# Shaping a nanobody against a protein adenylyltransferase

Our target is a protein adenylyltransferase, possibly just one domain of it. The site we are looking at is a loop and the helices around it.

Here is the target: MSVQIDIPKEKISEFCKKHGINKLMLFGSVLRSDFSEESDVDILVEFDSESIPTYFELSAMQDELSSILGRKVDLRTPNELSHYFRERVMTEAVVQYHAG

And here is our starting nanobody: EVQLVESGGGVVQPGGSLRLSCAASGFTFDSYYMYWYRQAAGIERELIASISSRDFAVYVDSVKGRFTISRDNSENTMYLQMNSLRAEDTGLYYCAKPKSGLNIEEVNRRDNLYWGQGTLVTVSS

Predicted structure:
């Protein structure tokens, strides 16, 4: 699998530090050759705090990432993944940022 | 025991300003997202602003550009600066803190927040 878009690593790092994100990963079609100009970019994030953002804050982060990447982002946390697919998604996801 | 105490409400003319404070105790303040909600008479409390432990602020459209949420982690206090107040801003204003150990679905439930007593803001001419 290979990432089908250019990732602005410095802007992604700034974003993650700003929002207390410990790990940011790509998953889904952005890792496959069938990724198109119409495809959303699926992103997983893990937060470094015990307090989890609400969907209110997550939605704002999603919009910010969409602006950074210039395309629609679908931002999720591991808990939001289907139980049936979570292990596979987590195994196949490609890390773009990891704190520390 | 978590305690949240709002202050700074009052009566103000349209176009005026108020600054609300929320004094917090009983938890590690700088580790949590904090929220302002408001409640107009006869309706449910609505989220109007949030602020992360890293000062990232999010606002609903109706207050964007007029209200500013901030926090002082050394004083365990959150603030809401309200400018250009309108009659529709009248209501009880509550600060809120999420309970610990929640997942994202749980944190979005109002039953999973600690609340203050509220401070009344009245905008009238």
């Amino acid at each position: 699998m290979s990432v089908q878009i250019d990732i602005p690593k410095e802007k992604i790092s700034e974003f993650c530090k700003k929002h207390g994100i410990n790990k940011l990963m790509l998953f889904g079609s952005v890792l496959r050759s069938d990724f198109s100009e119409e495809s959303d970019v699926d992103i997983l994030v893990e937060f470094d705090s015990e307090s989890i953002p609400t969907y209110f804050e997550l939605s704002a982060m999603q919009d910010e990432l969409s602006s950074i990447l210039g395309r629609k982002v679908d931002l999720r946390t591991p808990n939001e993944l289907s139980h049936y697919f979570r292990e596979r998604v987590m195994t196949e996801a490609v890390v773009q940022y990891h704190a520390g | 025991e978590v305690q949240l105490v709002e202050s700074g409400g009052g009566v103000v003319q349209p176009g005026g300003s108020l600054r609300l404070s929320c004094a917090a105790s009983g938890f590690t303040f700088d580790s949590y997202y904090m929220y302002w909600y408001r409640q107009a008479a006869g309706i449910e409390r609505e989220l109007i602003a949030s602020i992360s432990s890293r000062d990232f602020a999010v606002y609903v459209d109706s207050v964007k550009g007029r209200f500013t949420i901030s926090r002082d982690n050394s004083e365990n206090t959150m603030y809401l600066q309200m400018n250009s107040l309108r009659a529709e801003d009248t209501g009880l204003y509550y600060c809120a803190k999420p309970k610990s150990g929640l997942n994202i679905e749980e944190v979005n439930r109002r039953d999973n927040l600690y609340w203050g007593q509220g401070t009344l803001v009245t905008v009238s001419s």

All structures and changes in binding here are computed, and none is confirmed by measurement. Numbering runs sequentially along each chain, not by an antibody scheme.

The target's loop runs from Asp48 to Thr54 and leads into a helix carrying Tyr55, Phe56, Glu57 and Ala60. Nearby lies its stretch from Lys17 to Gly20. Of the nanobody's three binding loops, CDR1 follows the target's loop, CDR2 spans the helix and the nearby stretch, and CDR3 covers the start of the helix.

## The rim of the interface

We begin with Y32R, V58H and I104V, which, from what the model says, likely diminish binding. Originally, binder Tyr32 rests on target Ser51, binder Val58 on the helix, and binder Ile104 among target Ile52, Thr54, Tyr55, Leu58 and Glu80. Valine may fill that last space less well, but the variant cannot be placed reliably.

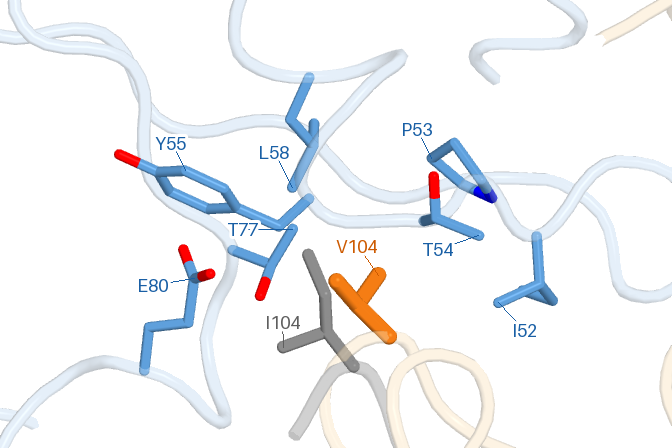
I104V near target Ile52, Tyr55 and Leu58, with the old side chain gray, the new one orange and target residues blue. Throughout, dashed lines are the polar contacts of just the one model drawn; only those that persist from model to model count as bonds in the text.

In the starting binder, Y32N, F56G and V107T are predicted to reduce binding. The binder's own Phe56 lies against target Lys18, His19 and Ala60, and its Val107 against target Thr54. The new pose is uncertain, but removing two aromatic rings plausibly gives up buried surface.

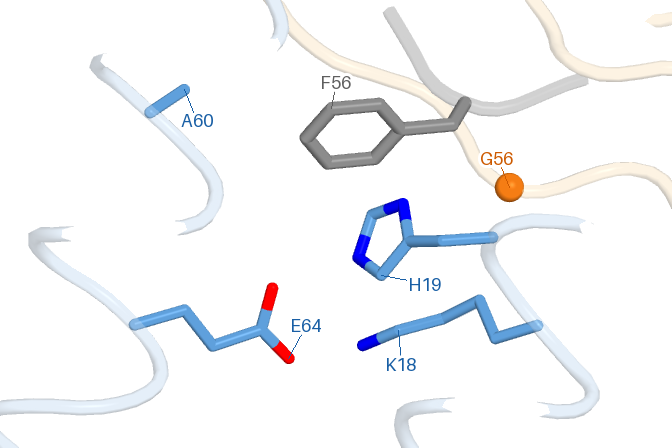
F56G beside target Lys18, His19 and Ala60.

Next come Y32N, R54S and N103T, and modelled binding drops. Binder Arg54 forms a salt bridge with target Asp48, while binder Asn103 only grazes target Asn79. We have no dependable new pose, but neutral serine cannot supply that charge pair.

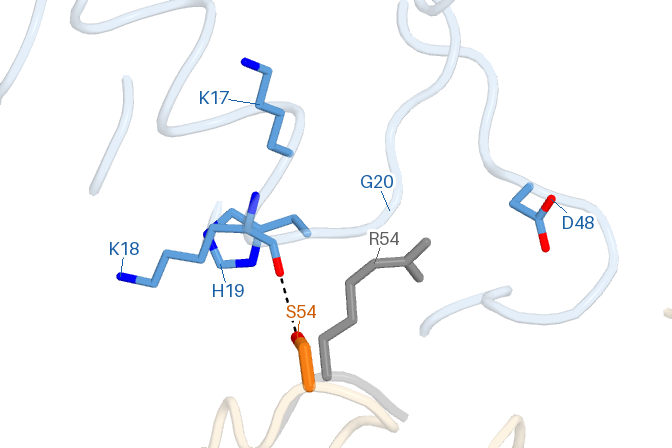
R54S beside target Lys17, Gly20 and Asp48.

The variant with Y33F, I104V and N108F is one to discard, predicted to bind far worse. Binder Tyr33 lies along target Ser51 to Pro53, and binder Asn108 hydrogen-bonds to the backbone of target Tyr55. Phenylalanine offers neither a hydroxyl nor an amide, which may matter, though its contacts are unresolved. We still hold the starting design.

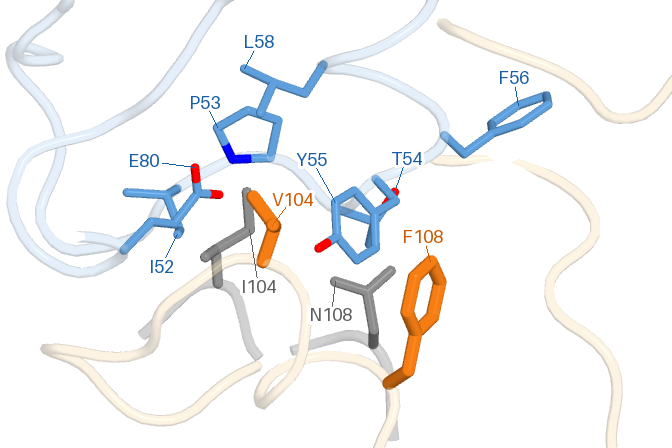
I104V and N108F near target Thr54, Tyr55 and Phe56.

## Along the target's loop

Following S31K, R110Y and L113Y, we expect better binding than at the start. Binder Ser31 only brushes the loop, whereas Lys31 lies against target Glu50, with a hydrogen bond between their backbones. A positive side chain may also suit this acidic stretch. Binder Tyr110, like the arginine before it, makes no lasting contact, and binder Tyr113 just reaches target Thr54. Elsewhere, binder Tyr35 gains a hydrogen bond to target Glu57. All three substitutions go forward.

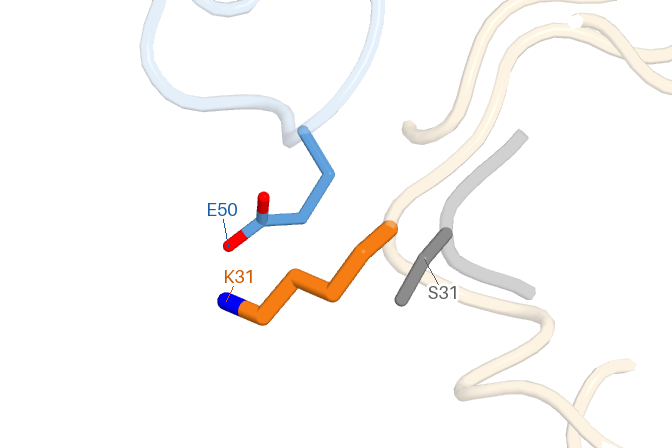
S31K beside target Glu50.

From what the model says, Y33Q, R54W and L102A likely diminish binding greatly. In the best design so far, binder Tyr33 hydrogen-bonds through its backbone to target Ser51, and binder Arg54 holds both target Asp48 and the Lys17 backbone. Binder Leu102 hardly meets the target. No convincing pose emerges, but losing the tyrosine ring and the arginine charge could account for this.

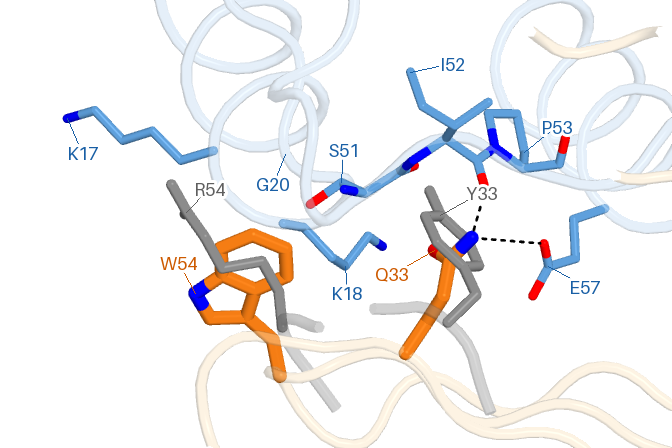
Y33Q and R54W near target Lys17, Ser51 and Pro53.

## The helix face and its flanks

In this binder, V58F, L102V and E105G are predicted to boost binding. Binder Phe58 meets target Phe56, Glu57 and Ala60 just as valine does, but its ring may cover them more fully. Binder Val102 and Gly105 make only glancing contact, though shedding a negative charge might help near an acidic site. We cannot separate the three, and we keep them all.

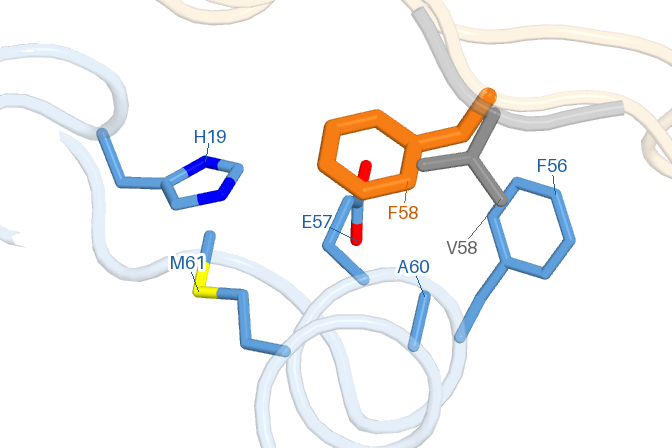
V58F against target Phe56, Glu57 and Ala60.

With R54G, F56A and P98I, computed binding drops steeply. Binder Gly54 loses the salt bridge to target Asp48 and the hydrogen bond to target Lys17. Binder Ala56 still meets target Lys18 and His19, but binder Ile98 gives up proline's contact with target Ser51. Binder Lys31 also lets go of target Glu50, and new hydrogen bonds elsewhere apparently fail to compensate.

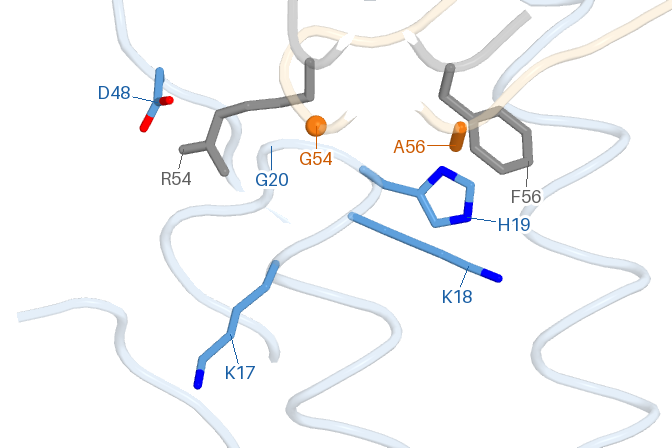
R54G and F56A near target Lys18, His19 and Asp48.

The variant with V107T and R109D is a keeper, with better predicted binding. Binder Thr107 touches target Thr54 more lightly than valine does, and position 109 has no stable contact before or after. The gain may be indirect: binder Gly105 now forms a backbone-to-backbone hydrogen bond with target Tyr55, and binder Glu106 settles against that tyrosine. This is now the best design so far.

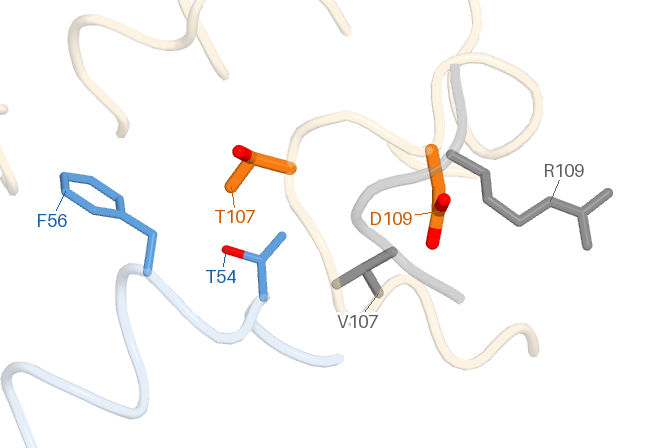
V107T and R109D with target Thr54 and Phe56, the old binder overlaid on the new pose.

Following F58E and Y59M, the target is expected to be bound far more weakly. Binder Glu58 keeps contact with target Phe56 but loses Glu57 and Ala60, while position 59 stays marginal. Putting a carboxylate near target Glu57 probably adds repulsion to the loss of the ring.

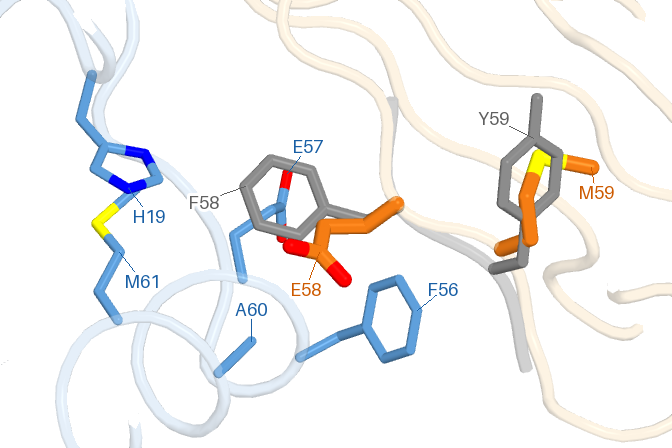
F58E and Y59M near target Phe56, Glu57 and Ala60.

The model suggests that Y32F, F58L and V102L diminish binding. Binder Phe32 and Leu58 keep their predecessors' partners, and binder Leu102 even adds a backbone hydrogen bond to target Asn79. So the contacts do not explain this result.

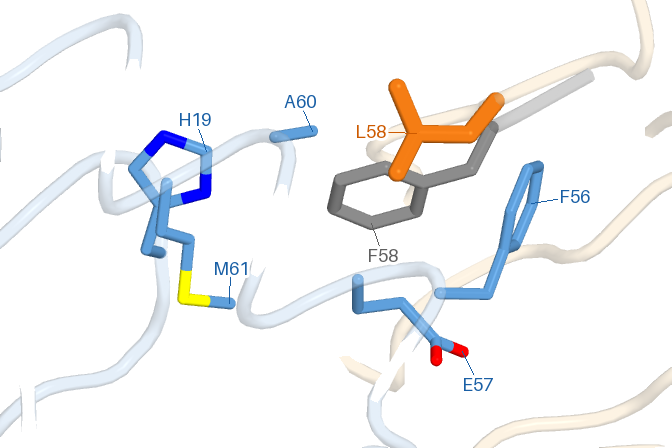
F58L against target Phe56, Glu57 and Ala60.

## Where loop meets helix

In this binder, S50G and S100M are predicted to reduce binding sharply. Binder Ser50 hydrogen-bonds to target Glu57, while binder Ser100 only skims target Glu50. Glycine has no hydroxyl to offer the carboxylate, a plausible cost, although the variant's placement is unclear.

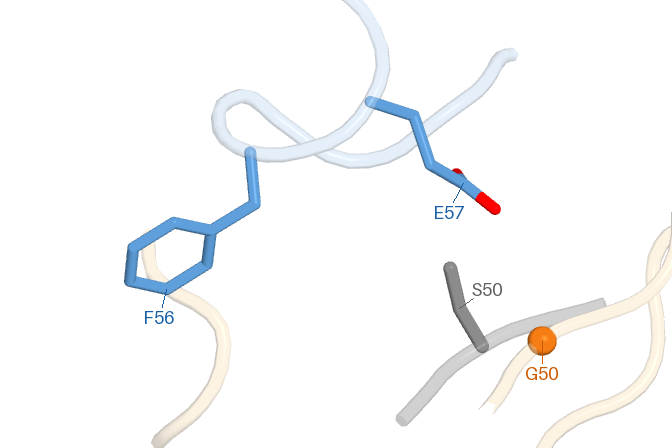
S50G beside target Phe56 and Glu57.

Now take Y32R, F58V and G105Y: modelled binding falls a long way. Binder Arg32 loses tyrosine's fit against target Glu50 and Ser51, and its CDR1 neighbors lose their hydrogen bonds to those residues. Binder Val58 no longer reaches target Glu57. Binder Tyr105 retains the backbone bond to target Tyr55, so the trouble more likely lies with the other two.

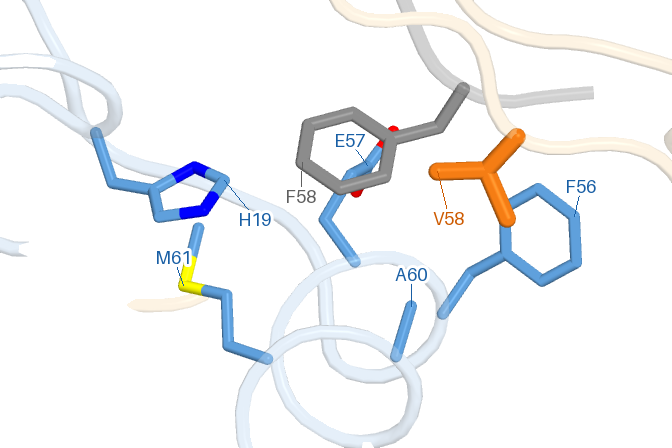
F58V against target Phe56, Glu57 and Ala60.

The variant with Y35N, F58M and G101S is set aside, with much weaker predicted binding. Binder Tyr35 rests on target Thr54 and hydrogen-bonds to target Glu57, and asparagine may be too short to do either. Methionine removes the ring at 58, while binder Gly101 has little contact to lose. Without a trustworthy pose, this remains inference.

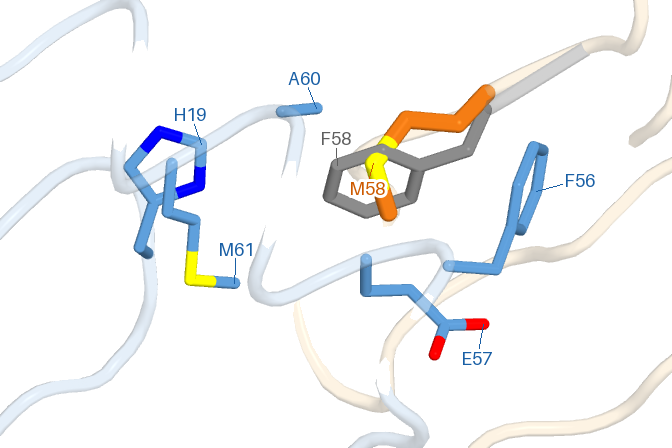
F58M near target Phe56 and Glu57, the variant overlaid on the earlier design's pose.

Following E106A and Y113P, we expect far worse binding than for the best design so far. Binder Ala106 loses contact with target Tyr55, and the backbone bond from binder Gly105 goes too. Binder Pro113 loses a faint contact with target Thr54, and its constrained backbone may reshape CDR3.

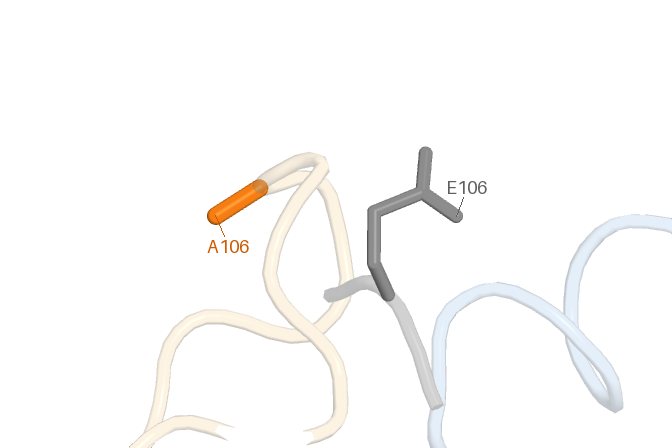
E106A, the old binder overlaid on the new pose, with no target residue close enough to draw.

From what the model says, Y35I, V102W and I104L likely weaken binding considerably. Isoleucine cannot reproduce binder Tyr35's side-chain bond to target Glu57. Tryptophan adds bulk where binder Val102 grazes target Ile52, and leucine changes the shape that binder Ile104 presents to target Thr54. The pose is too uncertain to apportion blame.

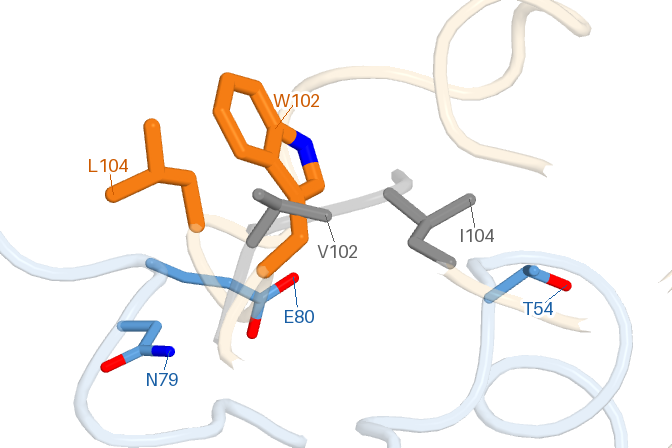
I104L and V102W near target Thr54, Asn79 and Glu80, the variant overlaid on the earlier design's pose.

## The whole interface

Our best design overall carries S31K, V58F, L102V, E105G, V107T, R109D, R110Y and L113Y. It is predicted to bind far better than the start, with a confidently modelled interface.

Here is its sequence: EVQLVESGGGVVQPGGSLRLSCAASGFTFDKYYMYWYRQAAGIERELIASISSRDFAFYVDSVKGRFTISRDNSENTMYLQMNSLRAEDTGLYYCAKPKSGVNIGETNDYDNYYWGQGTLVTVSS

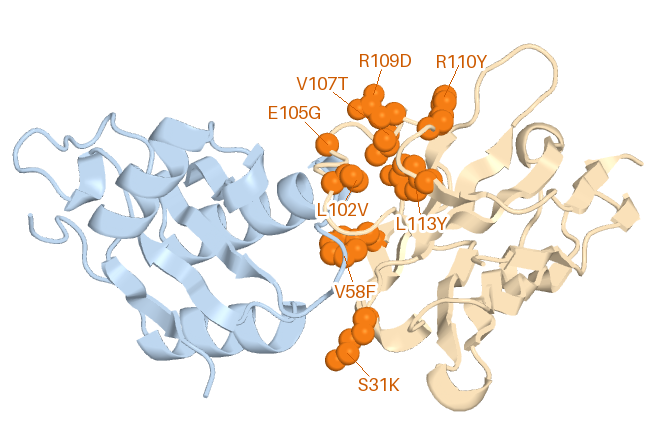
The final complex, target pale blue and binder pale orange, with side chains that differ from the start as orange spheres.

So what does this target want? Substitutions always come in groups here, so each preference is an inference. Along the target's loop, the predictions favor binder Lys31 followed by tyrosines at 32 and 33. On the helix, they favor an aromatic ring at binder position 58, with the framework's hydrophobic Leu47 and Val60 also covering target Phe56.

They favor hydroxyls from binder Tyr35 and Ser50 for target Glu57, the charge of binder Arg54 for target Asp48, and the ring of binder Phe56 against target Lys18 and His19. In CDR3, they favor Ile104 on target Thr54, with the Gly105 backbone and Glu106 engaging target Tyr55.

And they argue against an acid at binder position 58, against stripping rings from the interface, and against removing the partners of target Asp48, Tyr55 and Glu57.